The target was an ASCH domain-containing protein from Fumia xinanensis, possibly a single domain of the full protein. Its site combined helices, strands and loops, with charged side chains surrounding exposed nonpolar ones. The binder was an antibody Fv.

Target sequence: MKTIEMHLLPAPFEQIKSGKKQIEIRLYDEKRRKICVGDTIVFSKLPHKTEQLTTVVTDLSCFPTFRMLLEAFPAEQFGFENVTMEEMLEEIYEIYPCERERQWGVLSIHLKCE

Starting design: VH: EVQLVESGGGLVKPGGSLKLSCTASGFTFSRYHMSWVRQTPEKRLEWVAFINKRGDITYYPDTVKGRFTISRDNAENTLYLQMSSLKSEDTAIYYCARSGREPFAYWGLGTTLTVSS VL: DIQMTQSPSSLSASLGGRVTITCKASQDIDGFLAWYQHKPGKGPRLLIHYTDLLQPGIPSRFSGSGSGRDYSFSISNLEPEDVATYYCLQYELLYSFGAGTKLELK

Here is the predicted structure of the unmutated complex.
Amino acid sequence: MKTIEMHLLPAPFEQIKSGKKQIEIRLYDEKRRKICVGDTIVFSKLPHKTEQLTTVVTDLSCFPTFRMLLEAFPAEQFGFENVTMEEMLEEIYEIYPCERERQWGVLSIHLKCE
Amino acid sequence: EVQLVESGGGLVKPGGSLKLSCTASGFTFSRYHMSWVRQTPEKRLEWVAFINKRGDITYYPDTVKGRFTISRDNAENTLYLQMSSLKSEDTAIYYCARSGREPFAYWGLGTTLTVSS
Amino acid sequence: DIQMTQSPSSLSASLGGRVTITCKASQDIDGFLAWYQHKPGKGPRLLIHYTDLLQPGIPSRFSGSGSGRDYSFSISNLEPEDVATYYCLQYELLYSFGAGTKLELK
């Protein structure tokens, strides 16, 4: 069982802290391939990292695309409300290149606050 | 043909103020986050300000926080940098840059600020 | 703040040769690392983003690699047009540039 450090933008950070969001989405890169159920993730709130949030990984799922991942769970669990699939994808692709999605696939990380 | 054109540089005394402008064309300005980046006389590149596409979220490094204010006018396709309490270390070429997934993929040619007594 | 340590500060290499520039971040940046070319009188030019993704129109003799904190940039088959200063940029936590590497041909 290990501790992993990750970052979150303010909105998703507050959503996980409040329990509104339970699923975090990432590329399935080398670092994410090492995550196991039961691991601790400590999130730092960007950009100042003065606030942290401790969570436990409760489940993990891999998908070839962000669209398939978003289709697999209710939008509310990602912290999206009253947005279309295309709007959610637009926000995700502002961060992650589609080339990496094709290369590595994507990961849903299910979280519980401690 | 994305174009970014900076203006407003010049010579200013320490403690002075100056406002830079950047006019954007060839893309839908209001859909993109923007930044200012400067090159010092020592040839170091330093990011100095970020503004999101709506204009309601801004970030600054500690070196300029409280002295520089980034703003935008999406109707006029213009980005601004208001600089005050200028120091000699603020001497640099200031670039307007489009922010995004491809960080700073488009830059202007820069406008020069010299802070000297 | 994420600090970027770029090495070397300058390079001299032969036409047709190969050079490698490295950047080390003070913490894990999850592959959010870009490489720029800068020539006097012009704005910087983005060559590579997200570790190894070449921008459109950039020749394949430019390449990037790395993960975590450690990243490398290489130019093969050096041409006269490659004389420039090269910078890395981390964009995981705001933005921090490396100090730059000045490339000259022998």
């Amino acid at each position: 069982m290990k501790t992993i450090e990750m970052h979150l933008l303010p909105a998703p950070f507050e959503q996980i802290k409040s329990g509104k969001k339970q699923i975090e989405i990432r590329l399935y890169d080398e670092k994410r391939r090492k995550i196991c159920v039961g691991d601790t993730i400590v999130f730092s709130k960007l950009p100042h990292k003065t606030e942290q949030l401790t969570t436990v990984v409760t489940d993990l799922s891999c998908f070839p695309t962000f669209r398939m991942l978003l289709e697999a769970f209710p939008a509310e669990q990602f912290g999206f409300e009253n947005v279309t699939m295309e709007e959610m994808l637009e926000e995700i692709y502002e961060i992650y290149p589609c080339e990496r999605e094709r290369q590595w696939g994507v990961l849903s990380i299910h979280l519980k606050c401690e | 043909e994305v174009q970014l054109v900076e203006s407003g540089g010049g010579l200013v005394k320490p403690g002075g103020s100056l406002k830079l402008s950047c006019t954007a064309s060839g893309f839908t300005f209001s859909r993109y986050h923007m930044s200012w980046v400067r090159q010092t006389p020592e040839k170091r590149l330093e990011w100095v300000a970020f503004i999101n596409k709506r204009g309601d979220i801004t970030y600054y490094p500690d070196t300029v926080k409280g002295r520089f204010t980034i703003s935008r006018d999406n109707a006029e396709n213009t980005l601004y940098l208001q600089m005050s309490s200028l120091k000699s270390e603020d001497t640099a070429i200031y670039y307007c840059a489009r922010s995004g997934r491809e960080p700073f993929a488009y830059w202007g040619l820069g406008t020069t600020l010299t802070v000297s007594s | 703040d994420i600090q970027m340590t770029q090495s070397p500060s300058s390079l001299s290499a032969s036409l047709g040769g190969r050079v490698t520039i490295t950047c080390k971040a003070s913490q894990d940046i999850d592959g959010f690392l870009a490489w720029y070319q800068h020539k006097p009188g012009k704005g910087p030019r983005l060559l590579i983003h997200y570790t190894d993704l070449l921008q459109p129109g950039i020749p394949s003799r430019f390449s990037g690699s790395g993960s975590g904190r450690d990243y490398s940039f290489s130019i093969s088959n050096l041409e006269p047009e490659d004389v420039a200063t090269y910078y890395c940029l981390q964009y995981e936590l705001l933005y921090s540039f490396g100090a730059g590497t000045k490339l000259e041909l022998k």

Binder residues carry the prefix H: (heavy chain) or L: (light chain), target residues carry none, and numbering is sequential along each chain rather than by an antibody scheme. All structures, and all gains and losses in binding, were computed estimates, not measurements.

At the start, L:D28 and L:D30 formed salt bridges with the target's basic K31/R32 patch, while L:F32, L:Y50, L:L53 and H:R101 gathered around the stretch from Y93 to W104. CDR-L3 met H7, L46 and P47, and H:K53 paired with E94. Each step applied one or two swaps to the incumbent, the best design up to that point.

## Step 1: L:Y50E/L:L93F

All told, the L:Y50E/L:L93F variant was predicted to bind far more weakly than the starting design, which was retained. L:Y50 in CDR-L2 had rested against L27, P97, R100 and W104, with a backbone hydrogen bond to R100, and L:L93 in CDR-L3 had covered L46 and P47. The variant could not be placed reliably. Glutamate may have been a poor substitute for a broad aromatic face, or phenylalanine too bulky for its spot.

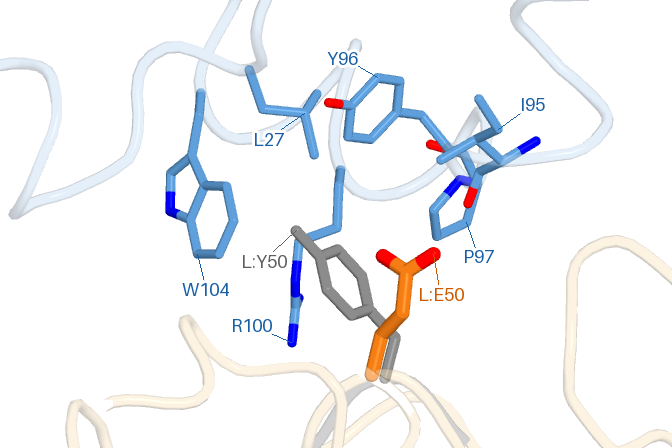
L:Y50E laid onto the earlier pose near L27, P97, R100 and W104, with the old side chain gray, the new one orange and target residues blue. The close-ups each come from a single predicted structure, whose polar contacts are dashed; a bond that most other predictions lack is treated as absent in the text.

## Step 2: H:G100N/L:D28Y

By the model's reckoning, H:G100N/L:D28Y gave a weaker binder than the incumbent, and it was dropped. In CDR-H3, H:N100 only grazed E94, as the glycine had. In CDR-L1, tyrosine gave up the L:D28 salt bridge to K31 and found no stable partner. The lost charge pair was the likelier cause, although neither swap was tested alone.

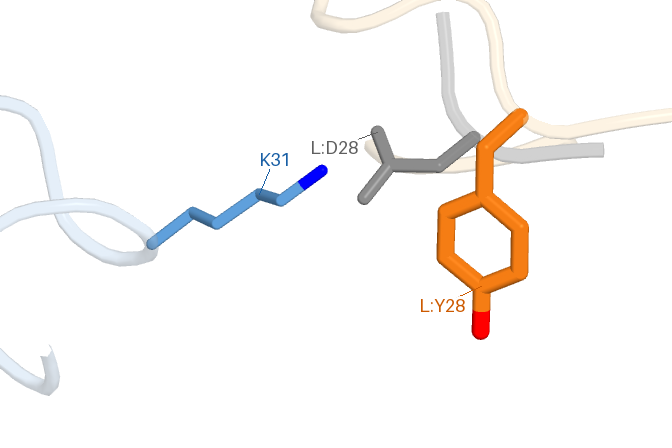
L:D28Y beside target K31.

## Step 3: H:Y59P/L:T51L

When it came to H:Y59P/L:T51L, predicted binding got worse, and the incumbent stood. H:Y59 in CDR-H2 had brushed P10, whereas proline made no lasting contact. In CDR-L2, threonine and leucine were both marginal to R100. H:K53 even gained a salt bridge to E90, so the contacts did not explain the decline. Proline may have strained the local backbone.

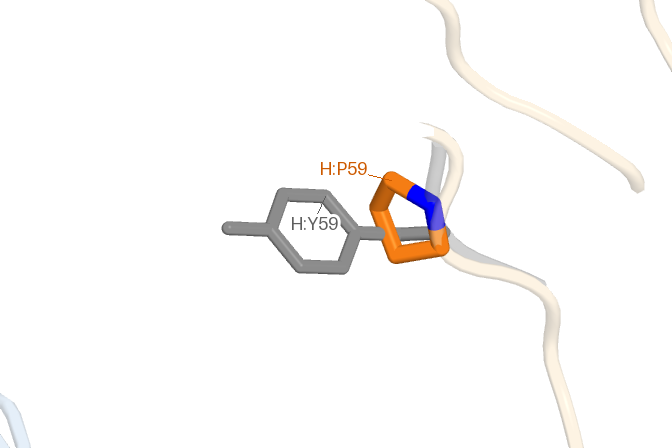
H:Y59P, with the old binder laid onto the new pose and no target residue near enough to draw.

## Step 4: L:F32I

L:F32I seemed to leave computed affinity lower, and it was not kept. The CDR-L1 phenylalanine had lain against I95 and Y96, which isoleucine scarcely reached. Hydrogen bonds from H:R101 to the Y93 backbone and from L:E92 to H7 disappeared, as did L:L93 packing on P47. Meanwhile H:Y59 settled against L9 and P10, and L:Q27 hydrogen-bonded to H7. These scattered changes suggested that the ring helped set how the whole Fv sat.

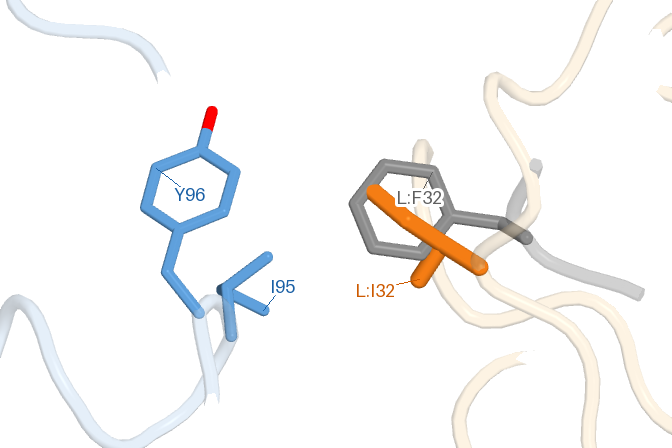
L:F32I next to target I95 and Y96.

## Step 5: L:D30T

Relative to the incumbent, L:D30T made a far poorer predicted binder and was rejected. The CDR-L1 aspartate had formed salt bridges with K31 and R32, despite lying near the like-charged D29. No dependable binding geometry emerged with threonine. A neutral side chain would remove both attraction and repulsion, so the attraction apparently mattered much more.

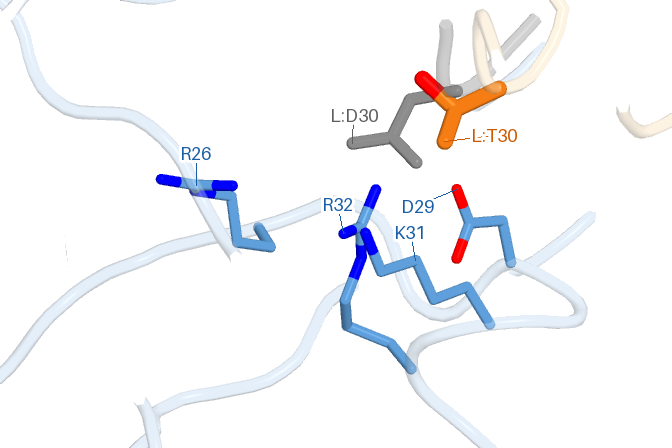
L:D30T among target R26, D29, K31 and R32.

## Step 6: H:R101V/L:Y50E

In the calculations, H:R101V/L:Y50E appeared to compromise binding severely, leaving the starting design in place. H:R101 in CDR-H3 had hydrogen-bonded to the Y93 backbone and stretched along E94 to P97, a span that valine would struggle to cover. The variant's placement was uncertain. Because L:Y50E again removed the ring facing L27 and W104, the valine's own effect could not be judged.

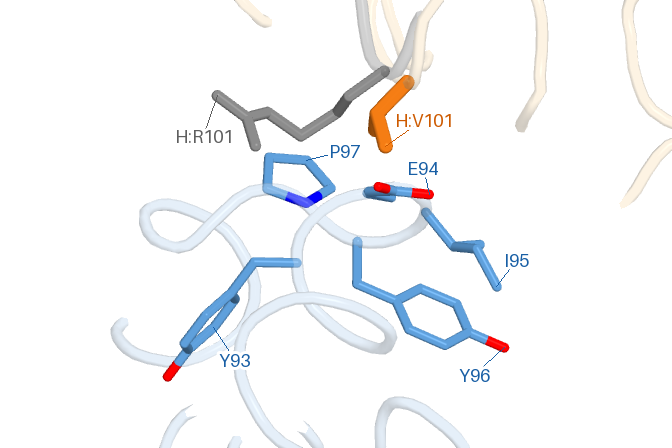
H:R101V laid onto the earlier pose, alongside target Y93 to P97.

## Step 7: L:Q27W/L:D52S

Overall, the L:Q27W/L:D52S variant was predicted to bind more strongly, and it became the incumbent. In CDR-L1, a glutamine hydrogen bond to K49 gave way to a tryptophan that lay against H7 and K49 and hydrogen-bonded to H7. In CDR-L2, the salt bridge to R100 became a serine hydrogen bond. The indole plausibly buried more surface while serine preserved a polar link, but their shares were not separated.

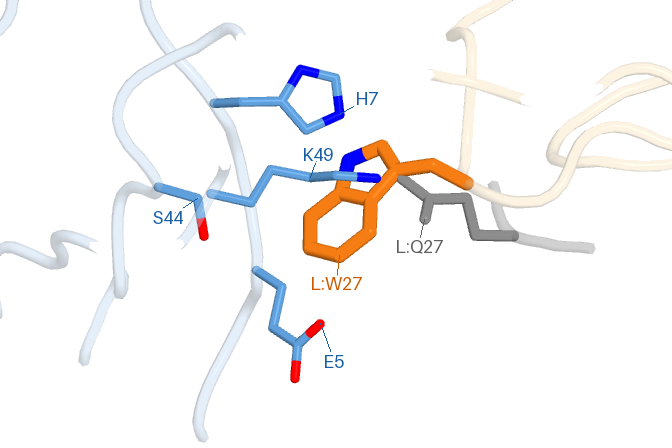
L:Q27W with target E5, H7, S44 and K49.

## Step 8: L:L93V

The model rated L:L93V a stronger binder than the incumbent, and the swap was carried forward. Valine kept the CDR-L3 contacts with L46 and P47 and added K49, although H:R101 lost its packing against Y96. The shorter, branched side chain may have let this target loop sit more snugly against the light chain.

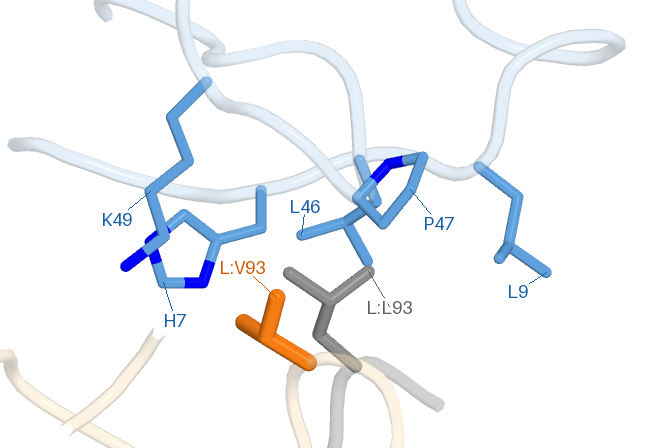
L:L93V near target L46, P47 and K49.

## Step 9: L:W27Q/L:L53E

With L:W27Q/L:L53E, modelled binding got much worse, and both swaps were discarded. By then L:W27 only skimmed E5 and K49, whereas L:L53 in CDR-L2 lay against P97, E99 and R100. The variant yielded no trustworthy complex. Glutamate would put a negative charge beside E99 in place of nonpolar packing, a plausible penalty, though the return to glutamine may have contributed.

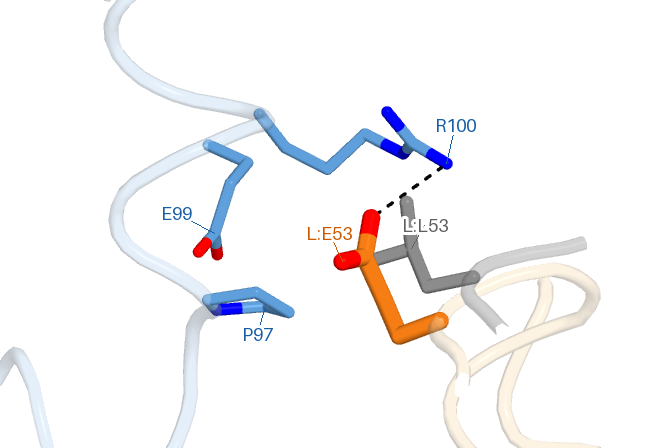
L:L53E facing target P97, E99 and R100.

## Step 10: L:S52N/L:L94G

It seemed that L:S52N/L:L94G lowered predicted affinity, so the incumbent stayed. Asparagine preserved the hydrogen bond to R100. Glycine in CDR-L3 lost the leucine's contact with P47, and a salt bridge between H:R31 and E90 also vanished. Reduced packing and a more flexible loop offered the simpler explanation, without clearing the asparagine.

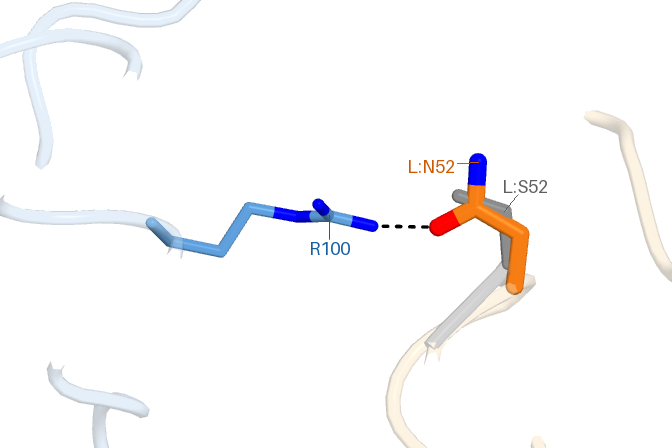
L:S52N beside target R100.

## Step 11: H:H33K/L:L53F

Compared with the incumbent, H:H33K/L:L53F was computed to be a much poorer binder and was set aside. In CDR-H1, a histidine hydrogen bond to E94 became lysine salt bridges to E91 and E94. L:F53 touched P97, E99 and R100, just as leucine had. These contacts did not account for the loss, a reminder that added salt bridges need not improve a design.

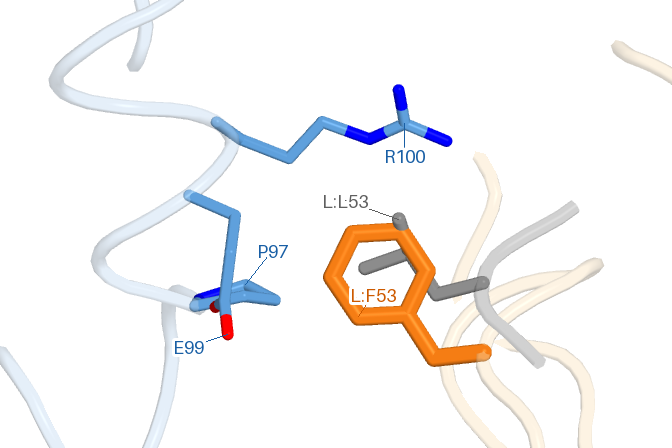
L:L53F with target P97, E99 and R100.

## Step 12: L:Y50Q/L:E92Y

According to the prediction, L:Y50Q/L:E92Y greatly compromised binding, and it was not adopted. Glutamine removed the ring that met L27, P97, R100 and W104, while tyrosine replaced a CDR-L3 glutamate that had both touched and hydrogen-bonded to H7. No reliable arrangement was found from which to read new contacts, and either loss could have been responsible.

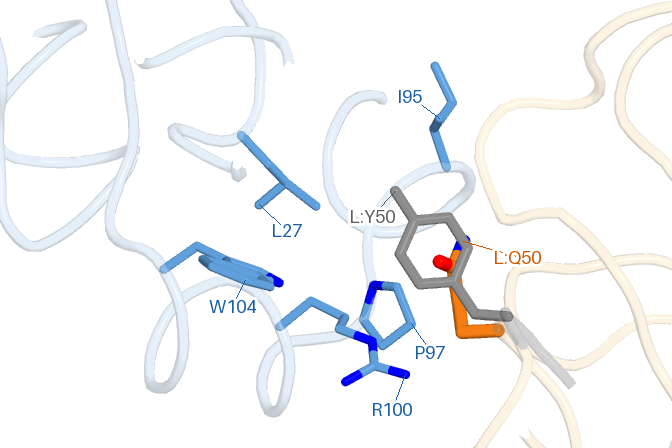
L:Y50Q among target L27, P97, R100 and W104.

## Step 13: L:L53D/L:L94W

Taken together, L:L53D/L:L94W was expected to bind far more weakly, and the incumbent held. The original leucines had covered P97, E99 and R100 from CDR-L2 and P47 from CDR-L3, and the variant had no well-defined position on the target. As in step 9, an acid beside E99 may have been repelled, although tryptophan could also have crowded P47.

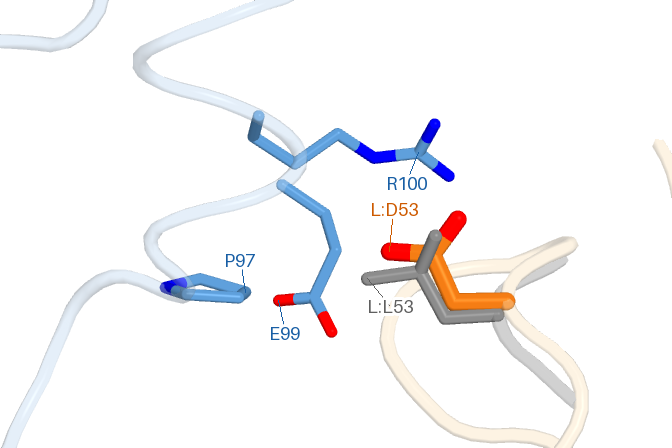
L:L53D laid onto the earlier pose near target P97, E99 and R100.

## Step 14: L:G31Y/L:Y95H

By the model's estimate, L:G31Y/L:Y95H was a stronger binder than the incumbent and replaced it. The CDR-L1 glycine had made no persistent contact, but tyrosine leaned on D29. Neither L:Y95 nor L:H95 in CDR-L3 engaged the target steadily. Elsewhere, L:W27 gained S44 and L46, H:R101 regained Y96, and L:Y50 lost its backbone hydrogen bond to R100. Filling unused space beside D29 probably helped, though an indirect effect of the histidine remained possible.

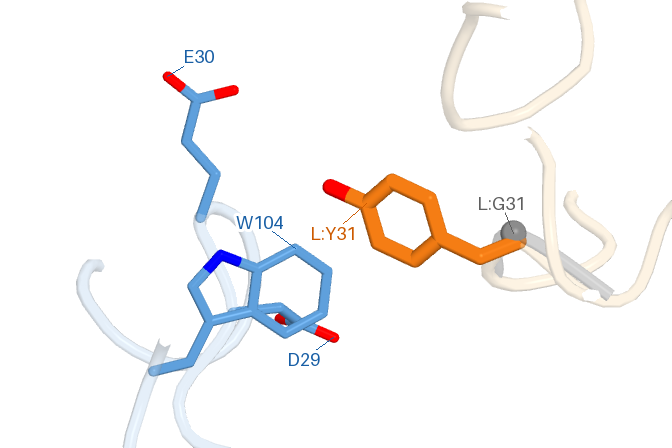
L:G31Y near target D29, E30 and W104.

## Step 15: L:Y50L

As for L:Y50L, predicted binding got far worse, and tyrosine was retained. Leucine still met P97 and R100 and restored the backbone hydrogen bond to R100, but it no longer packed against L27 or W104. Contacts of H:R101 with Y96, L:W27 with S44 and L:V93 with P47 also lapsed. This lone swap implied that hydrophobicity was insufficient and that the position needed the ring's reach, consistent with the earlier glutamate and glutamine variants.

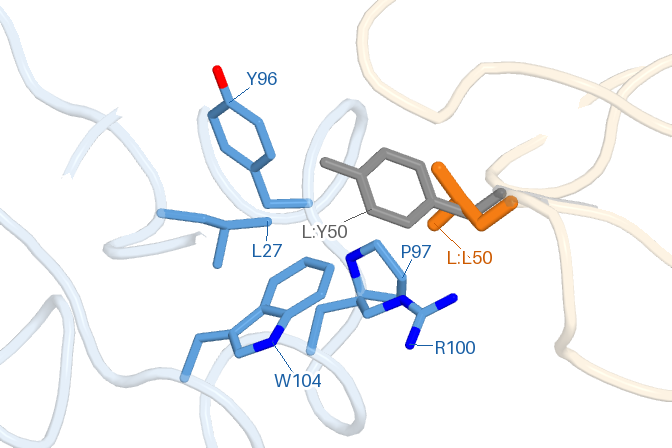
L:Y50L with target L27, Y96, P97, R100 and W104.

## Step 16: H:R101E/H:E102R

H:R101E/H:E102R appeared to leave modelled affinity higher, and both swaps were kept. The exchange reversed neighbouring CDR-H3 charges without altering the net charge. H:E101 lay along E94, Y96 and P97 as arginine had, but a backbone-to-backbone hydrogen bond with E94 replaced the bond to Y93. Neither H:E102 nor H:R102 held a target contact. An acid beside E94 was not an obvious gain, so the benefit may have come from loop geometry.

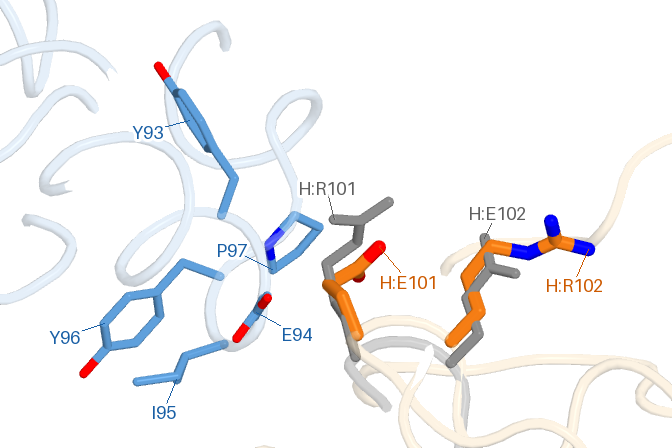
H:R101E/H:E102R alongside target Y93 to P97.

## Step 17: L:D28R/L:D30M

Against the incumbent, L:D28R/L:D30M made a much poorer predicted binder and was rejected. L:D28 had paired with K31, and L:D30 by then with R26 and R32. The variant could not be positioned with confidence. Removing both CDR-L1 acids and presenting arginine to a basic patch probably destroyed the charge match, in agreement with steps 2 and 5.

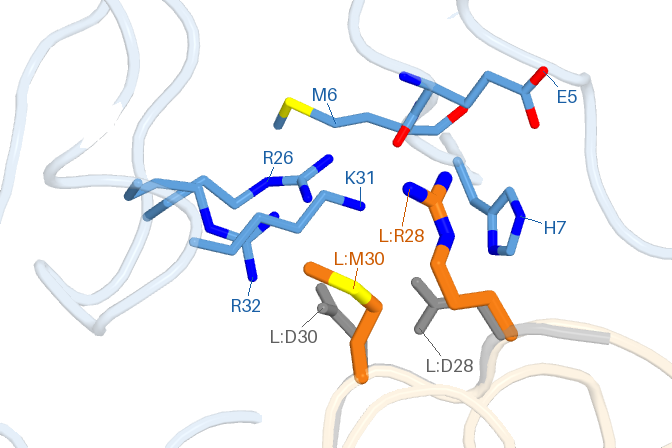
L:D28R/L:D30M laid onto the earlier pose near target H7, R26, K31 and R32.

## The best design

The step 16 design was the best overall, with a confidently modelled interface and far better predicted binding than the start. It carried H:R101E/H:E102R and L:Q27W/L:G31Y/L:D52S/L:L93V/L:Y95H.

Final design: VH: EVQLVESGGGLVKPGGSLKLSCTASGFTFSRYHMSWVRQTPEKRLEWVAFINKRGDITYYPDTVKGRFTISRDNAENTLYLQMSSLKSEDTAIYYCARSGERPFAYWGLGTTLTVSS VL: DIQMTQSPSSLSASLGGRVTITCKASWDIDYFLAWYQHKPGKGPRLLIHYTSLLQPGIPSRFSGSGSGRDYSFSISNLEPEDVATYYCLQYEVLHSFGAGTKLELK

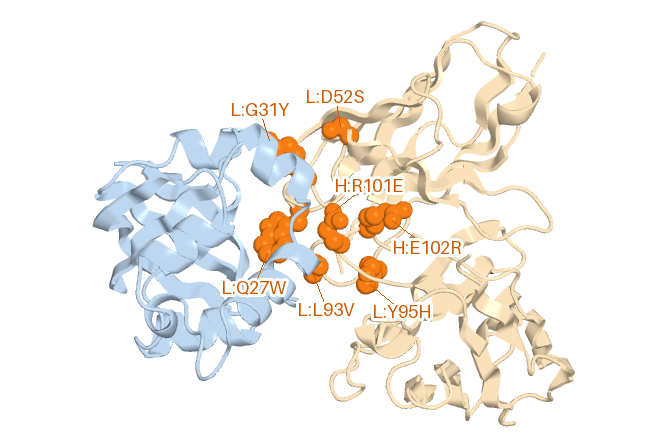
The final complex, with the target pale blue, the binder pale orange and side chains that differ from the start as orange spheres.

## What the predictions favored

The light chain carried most of the interface. Single swaps gave the firmest evidence, favoring aspartate at L:30 for the basic patch, tyrosine at L:50 to span L27, P97, R100 and W104, phenylalanine at L:32 for I95 and Y96, and a compact valine at L:93 for L46 and P47.

Paired swaps gave less certain support to aspartate at L:28, leucines at L:53 and L:94, glutamate at L:92, aromatic rings at L:27 and L:31, and serine at L:52. On the heavy chain, H:R31, H:H33 and H:K53 met the acidic E90/E94 patch, and the preferred H:E101/H:R102 pair placed the CDR-H3 backbone against that of E94.

The predictions argued against removing the CDR-L1 acids or replacing the rings at L:32 and L:50 with smaller side chains. More tentatively, they disfavored an acid at L:53 beside E99, glycine or tryptophan at L:94, and lysine at H:33 combined with phenylalanine at L:53.